# Mutations in a minibinder against a Tumebacillus tetratricopeptide repeat protein

Target, a Tumebacillus tetratricopeptide repeat protein or possibly one domain of it: MSLEKKKVKALDLMEVKDYANAITLFKTIIQSPEFDTFEEKHLVYQSLGVSYLEMHAFDDAISALKASLACSPEPIETADYVTLADTHSFLSVAYEEKSAFGFDPVEGVKGAIAWH

Starting design, a 78-residue minibinder: MDEKVEKALAKFFEEVEELKKFIKSAKSAEERKEIKKYFKKFAKFFAKLYKALGGYDKDRREILKAWLKLKMKVRFSA

Predicted complex (target, then binder):
């Protein structure tokens, strides 16, 4: 199955809230040799992070969302800025929820403020 | 919650479903180009709504999740 077909399948899994299988498929995509030259790598990492967040795997969600930021392209249009800002918003949610079961409320606030 | 914000929230989810239908039915390069054009305009609406939902963390989370899934459909569709 091509990387493009795997992406579509992973999205379908998220639509039916099968986040565990979506995570497995996203990790397969990331481990593929073709991923190094894949356009929109940041969207794959973002989607993995959100899937982890829905599973309450907060440390894994934070790691994936940071990877999304690290490979995000320079914003050119409003949609690019929204994409960058929504990653920061998910990171804020992950820190806030992790804080509810542990703590680091300062990092959560930093993530939420980034949308400003 | 402000009534205008409540109406915008309802409209957001309605437009998400309409765009999903458009993405699923699109066959031509022209239709896919129109989807991308509409999505850019919708991104501005999302950003304004997200800001207006300050203090409503549940609602912010819900539109953020719907936005991500829609973005993936636009970017990952053939």
């Amino acid at each position: 199955m091509s990387l493009e077909k795997k992406k579509v399948k992973a999205l379908d899994l998220m639509e039916v809230k099968d986040y565990a299988n979506a995570i497995t498929l996203f990790k397969t995509i990331i481990q593929s040799p073709e991923f190094d030259t894949f356009e929109e790598k940041h969207l794959v990492y973002q989607s993995l992070g959100v899937s982890y967040l829905e599973m309450h795997a907060f440390d894994d969600a934070i790691s994936a969302l940071k990877a999304s930021l690290a490979c995000s392209p320079e914003p050119i249009e409003t949609a690019d800025y929204v994409t960058l800002a929504d990653t920061h918003s998910f990171l804020s949610v992950a820190y806030e929820e992790k804080s509810a079961f542990g703590f680091d409320p300062v990092e959560g606030v930093k993530g939420a403020i980034a949308w400003h | 919650m402000d009534e205008k914000v409540e109406k915008a929230l309802a409209k957001f989810f309605e437009e998400v479903e309409e765009l999903k239908k458009f993405i699923k039915s699109a066959k031509s390069a022209e239709e896919r180009k129109e989807i991308k054009k509409y999505f850019k305009k919708f991104a501005k609406f999302f950003a304004k709504l997200y800001k207006a939902l300050g203090g409503y963390d549940k609602d912010r989370r819900e539109i953020l999740k719907a936005w991500l899934k829609l973005k993936m459909k636009v970017r990952f569709s053939a």

The site on the target was largely helical. Nonpolar side chains, including L11, F26, L43, V50, V82, F90 and V93, lay among acidic ones such as E15, E40, E54, E77 and D86. The starting binder laid its third helix across this surface, with further contacts from its second helix and from K20 in its first. Each design carried one binder mutation, made on the running best and compared with it. All structures were computed rather than measured, and every statement about binding is a prediction drawn from those models.

## Helix 3 and the contact from helix 1

R75E left predicted binding essentially unchanged. Near the end of helix 3, the arginine had formed a salt bridge with target E40 and rested against target L43. Glutamate kept the L43 contact but put a negative charge beside E40, while binder F76 gained contact with that residue. The salt bridge therefore appeared dispensable, and the starting design remained the running best.

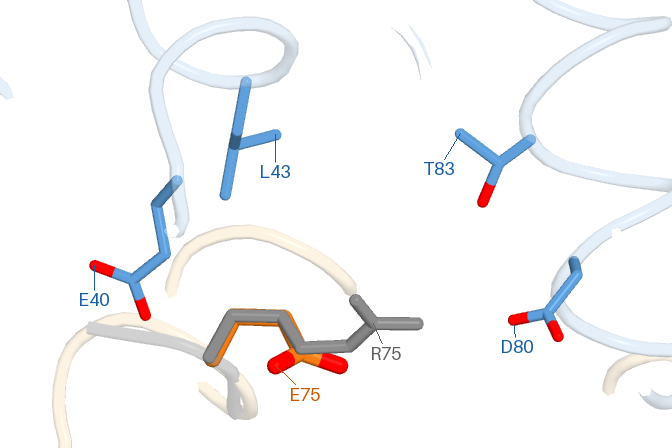
R75E beside target E40, L43, D80 and T83, with the old side chain in gray, the new one in orange and target residues in blue. In every panel, a dashed line is a polar contact in that particular model; the text follows the consensus of the predictions, so the two can differ.

L64M was favored by the calculation and was carried forward. The leucine, in helix 3, had lain against target D86, S89 and F90, and methionine retained S89 and F90. Farther along the helix, binder L68 reached target S47 and binder F76 reached target E40 and V44, although binder W67 lost contact with target D86. The flexible, unbranched side chain may have let the whole helix settle more comfortably.

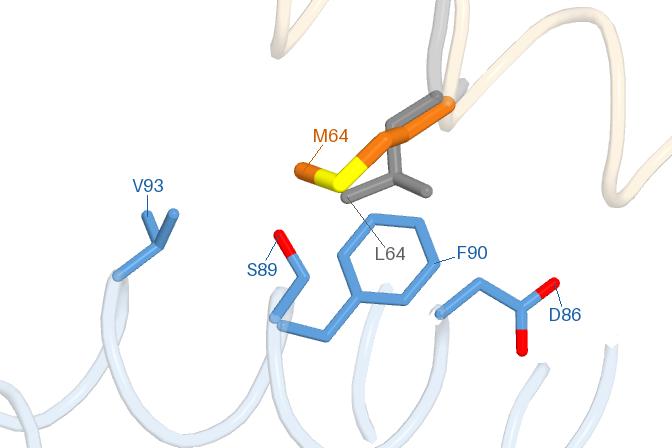
L64M with target D86, S89, F90 and V93.

With K20M, predicted binding was sharply reduced, and the binder could no longer be placed reliably on the target. The lysine had linked helix 1 to target E15 through a salt bridge. Methionine has a similar reach but no charge, so the loss of this pairing was a plausible cause.

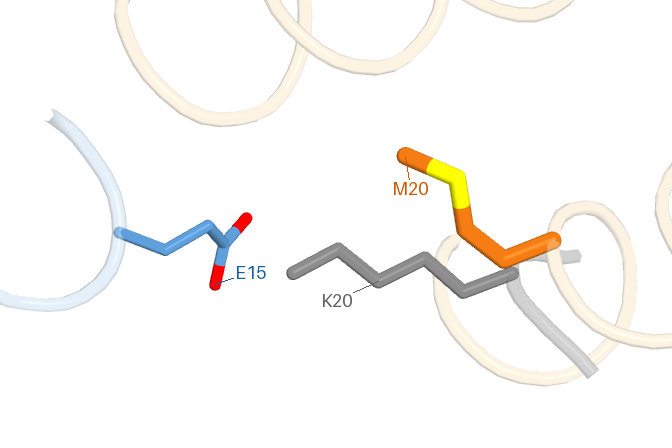
K20M and target E15.

M64W was strongly disfavored by the calculation, which gave no dependable model of the complex. Methionine had fitted against target S89 and F90. A rigid indole ring was probably too bulky for a space that had accepted both leucine and methionine.

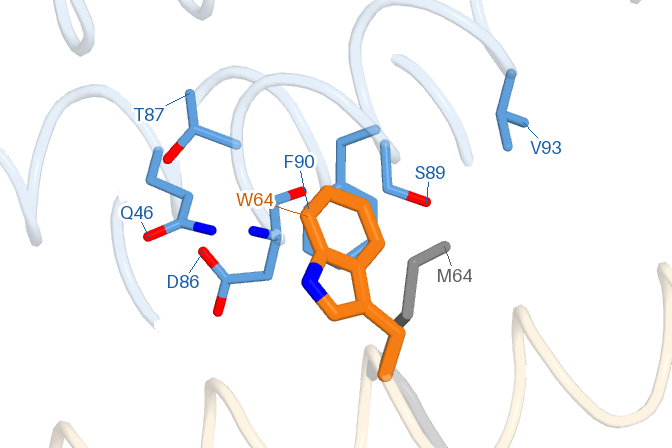
M64W laid onto the earlier design's pose, near target Q46, D86, S89, F90 and V93.

K71F was predicted to destabilize the complex severely, leaving the binding mode uncertain. This helix 3 lysine had touched target L43, donated a hydrogen bond to target Q46 and paired with target D86. Phenylalanine could make neither polar interaction, and its ring presumably suited these partly polar surroundings poorly.

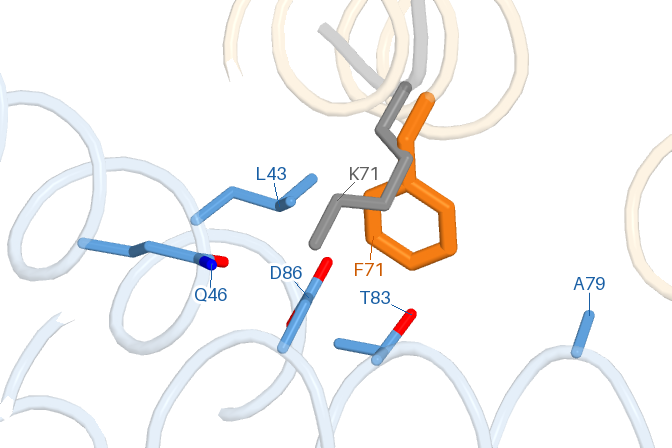
K71F laid onto the earlier design's pose, among target L43, Q46, T83 and D86.

## The F90 patch and the edges of the site

R61Y improved predicted binding, and the running best became L64M/R61Y. Early in helix 3, the arginine had formed salt bridges with target E54 and E97 and touched target V93. Tyrosine gave up the salt bridges but hydrogen-bonded to E54 and lay against E54, V93 and target F90. Binder K71 lost its hydrogen bond to target Q46. Tyrosine seemed well matched to this mixed surface, with a ring to cover the nonpolar residues and a hydroxyl for the carboxylate.

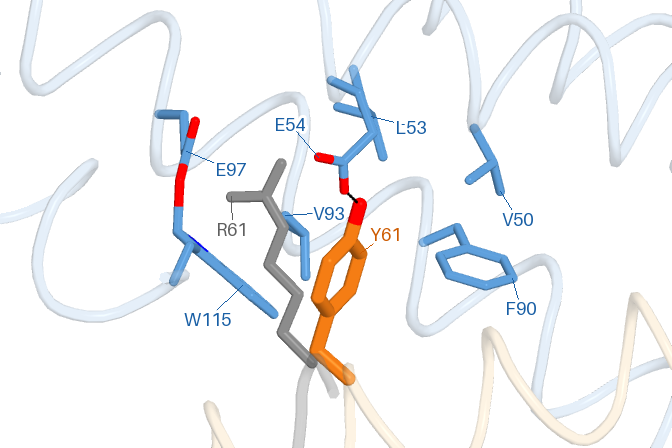
R61Y with target E54, F90, V93 and E97.

A43M made no appreciable difference to predicted binding and was not kept. The helix 2 alanine had touched target A79. Methionine extended to target V82 as well, and binder L68 gained contact with target F90, but the extra packing brought no evident benefit.

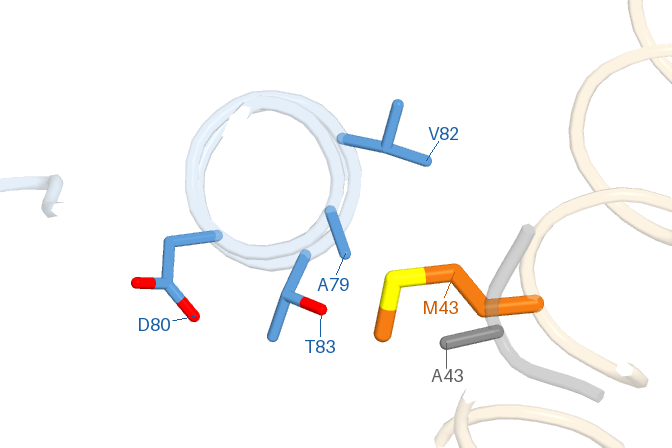
A43M near target A79, D80, V82 and T83.

The calculation strongly disfavored R75N. Asparagine still touched target E40 and L43 but lacked the salt bridge to E40. Elsewhere, binder K71 recovered its hydrogen bond to target Q46, whereas binder K65 lost contact with target V50 and F90, and binder L68 with target S47. The missing salt bridge was an unlikely explanation alone, since glutamate had been tolerated here. Asparagine is short and a poor helix former, and it may have disturbed the seating of helix 3.

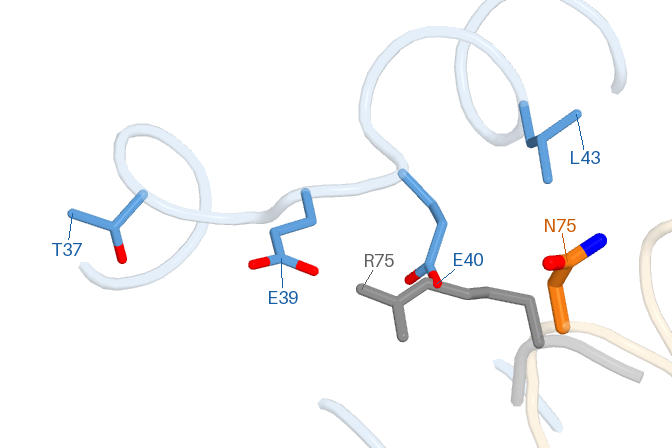
R75N beside target E39, E40 and L43.

K65L greatly reduced predicted binding. The lysine, in helix 3, had laid its aliphatic stem on target V50 and F90 while its amine paired with target E54. Leucine only grazed those residues and target Y19. Binder L68 gained contact with F90, but binder K69 lost its contact with target L11 and its salt bridge to target E15, and binder R75 packed less against target E40. The position apparently needed length and charge, which a shorter hydrophobic residue could not supply.

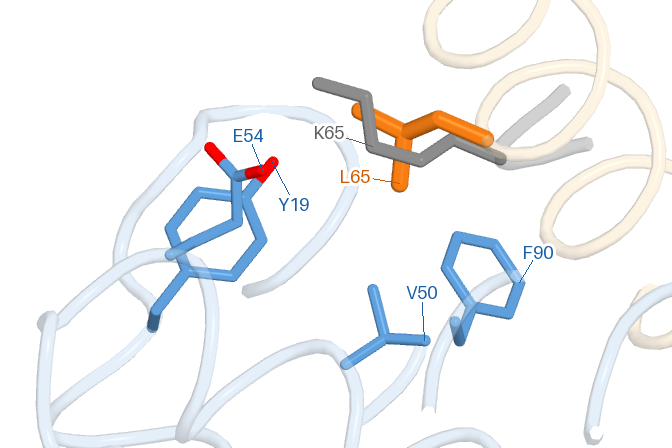
K65L with target Y19, V50, E54 and F90.

Y61Q was predicted to destabilize the complex greatly, and no trustworthy pose emerged. Glutamine could in principle hydrogen-bond to target E54, as tyrosine had, but it offered no ring to cover target F90 and V93. This suggested that aromatic packing was a large part of the tyrosine's contribution.

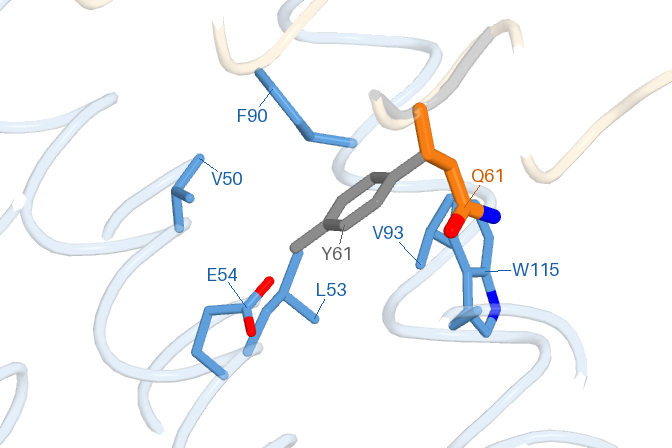
Y61Q laid onto the earlier design's pose, near target E54, F90 and V93.

## The face around target T83 and its surroundings

K71E was predicted to stabilize the complex and was retained, giving L64M/R61Y/K71E. In the preceding model, the lysine had touched target L43, hydrogen-bonded to target T83 and paired with target D86. Glutamate lost the salt bridge but kept the other interactions and also packed against T83. Binder R75 switched its salt bridge from target E40 to D80, and binder A43 and K44 met target T78. Binder D57 no longer lay near the like-charged target E96, while binder F76 lost target V44. A gain from charge reversal near an aspartate was not obvious from electrostatics, and may have reflected a closer fit to T83 together with these wider adjustments.

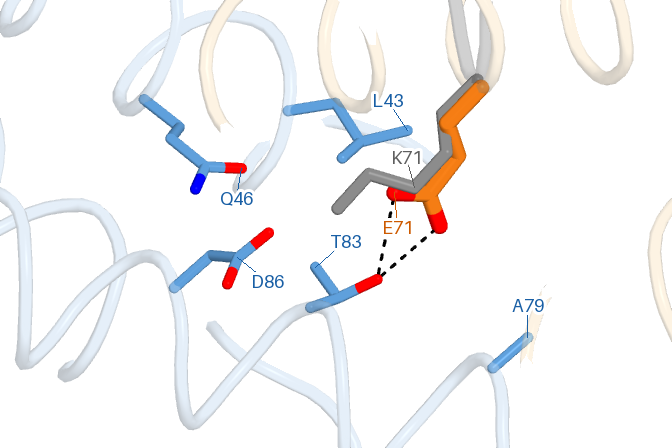
K71E among target L43, Q46, T83 and D86.

On this new background, A43M reduced predicted binding. Alanine now touched target T78 and A79, and methionine again added V82. Binder Y50 gained contact with target W115, but binder K40, K44 and M72 lost packing against target E77, T78 and F26, respectively, and binder D57 returned to the vicinity of target E96. The larger residue may have nudged helix 2 out of a closer fit, which would explain why it had been harmless earlier.

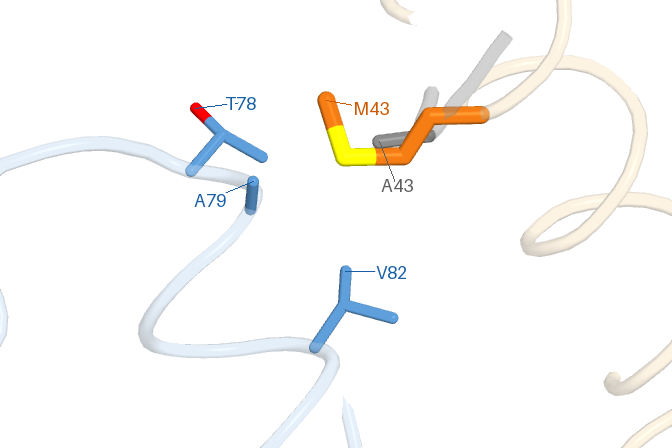
A43M with target T78, A79 and V82.

Predicted binding was much reduced by W67V. The helix 3 tryptophan had rested on target V82, whereas valine touched target L84 instead. The contacts of binder A43 and K44 with target T78 disappeared, as did the salt bridge from binder R75 to target D80, and binder D57 again approached target E96. The large ring probably helped to position both helices, a role that the small, β-branched valine could not fill.

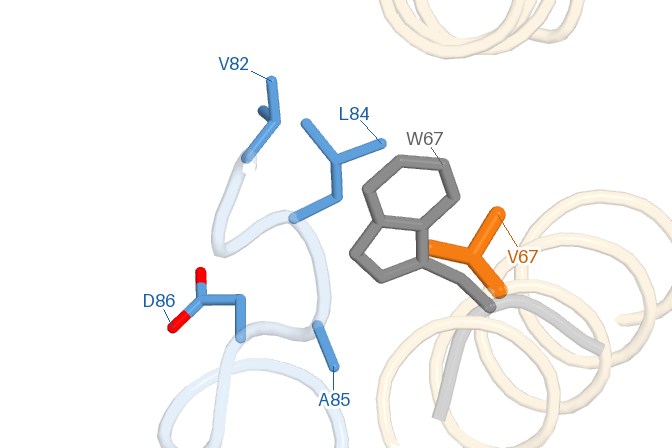
W67V near target V82, L84, A85 and D86.

R75H was neither favored nor disfavored by the calculation, and arginine was retained. Histidine preserved the packing on target E40 and L43 without the salt bridge to target D80. As with glutamate, a salt bridge from this position seemed unnecessary. Asparagine had touched the same residues, however, so the local contacts did not explain why it had fared so much worse.

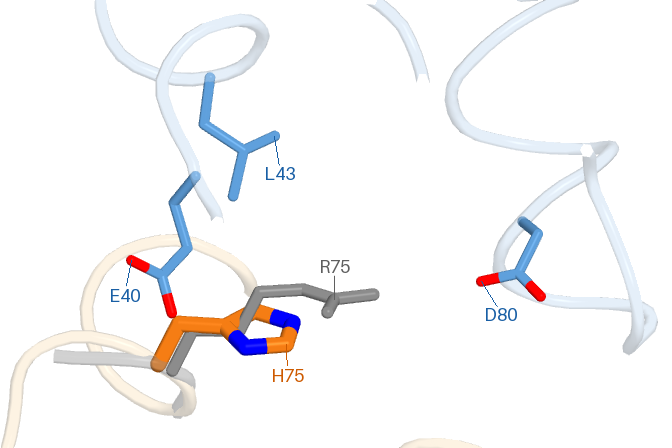
R75H with target E40, L43 and D80.

For K58R, predicted binding was effectively unchanged, and the mutation was not adopted. Neither side chain made a persistent contact with the target from this helix 3 position, and the exchange conserved the charge.

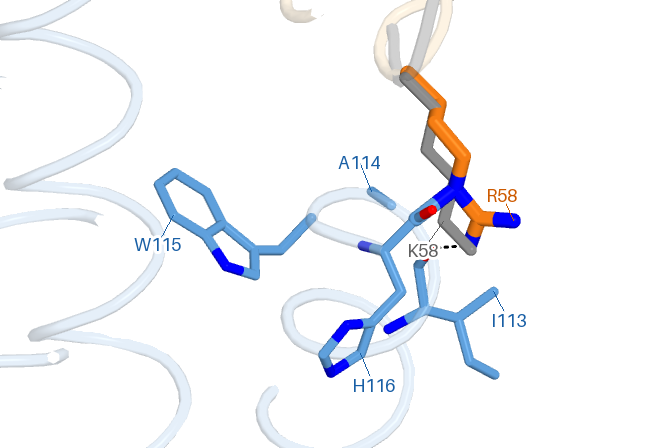
K58R and the target's C-terminal residues I113, A114, W115 and H116.

The reversion Y61R was heavily disfavored by the calculation. Arginine formed a salt bridge with target E97 but did not replace the tyrosine's hydrogen bond to target E54 or its packing on E54, F90 and V93. Together with the glutamine result, this pointed to a preference for a ring on that patch.

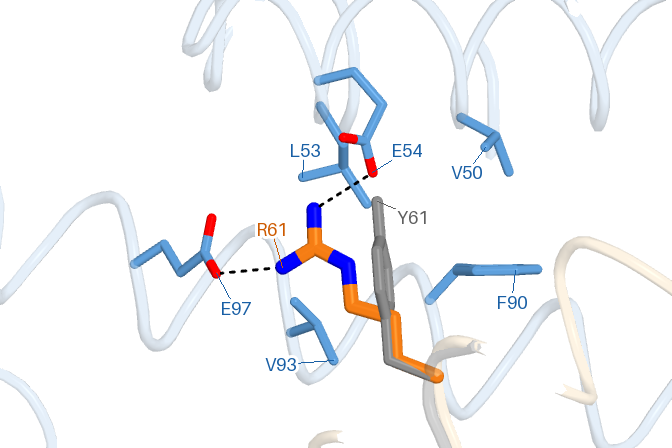
Y61R with target E54, F90, V93 and E97.

## The pocket between target L11 and L43

M72W was predicted to destabilize the complex. The methionine, in helix 3, had packed among target L11, F26, L43 and S47. Tryptophan kept L11 and L43, added target K7 and V44 and hydrogen-bonded to S47, but it lost F26. Binder F39 and W67 also gained contact with target A79. The new contacts did not compensate, perhaps because a rigid ring could not follow the methionine's path toward F26.

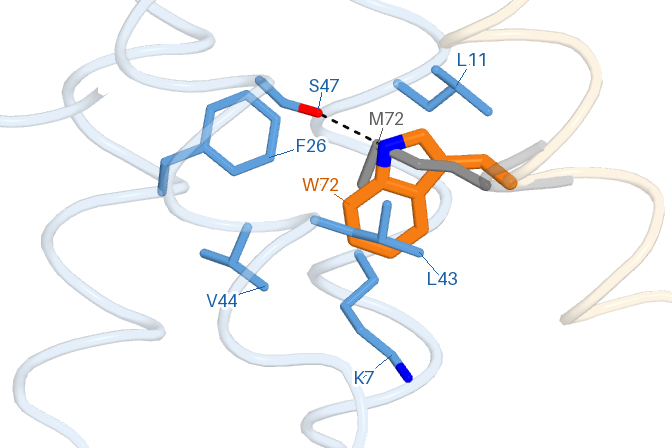
M72W among target K7, L11, F26, L43, V44 and S47.

M72F reduced predicted binding drastically, and the model gave no reliable arrangement of the complex. Both aromatic replacements thus suggested that the pocket formed by target L11, F26, L43 and S47 preferred a slender, flexible chain. The contacts did not establish why phenylalanine fared worse than tryptophan.

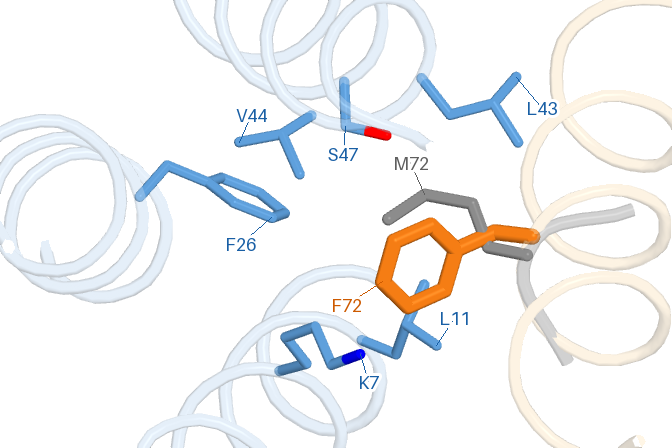
M72F laid onto the earlier design's pose, near target L11, F26, L43 and S47.

## The interface as a whole

The best design overall was R61Y/L64M/K71E. Its interface was modeled with confidence, and its predicted binding was greatly improved over that of the starting design.

Final sequence: MDEKVEKALAKFFEEVEELKKFIKSAKSAEERKEIKKYFKKFAKFFAKLYKALGGYDKDRYEIMKAWLKLEMKVRFSA

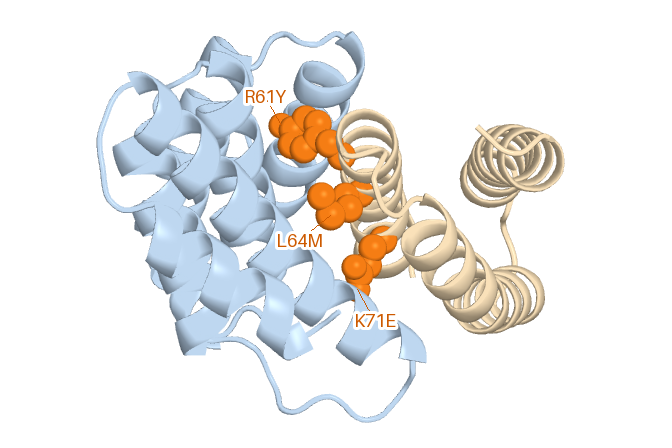
The whole final complex, with the target in pale blue, the binder in pale orange and the side chains that differ from the start as orange spheres.

The predictions favored an interface carried mainly by binder helix 3. Its preferred residues were tyrosine at 61 to cover target F90 and V93 and bond to E54, methionine at 64 against target S89 and F90, and a large ring at 67 on target V82. Glutamate was preferred at 71, bonding to target T83, and methionine at 72, reaching target F26. Lysines at 20 and 65, paired with target E15 and E54, were best preserved, and alanine was sufficient at 43. Position 58 accepted either lysine or arginine, and position 75 tolerated glutamate or histidine in the backgrounds tested.

The calculations argued against tryptophan at 64, phenylalanine at 71, either ring at 72, glutamine or arginine at 61, valine at 67 and asparagine at 75. They also disfavored the hydrophobic replacements tried for K20 and K65. Although the site was rich in acidic residues, predicted binding appeared to depend more on each side chain's fit to its own patch than on adding salt bridges or bulk.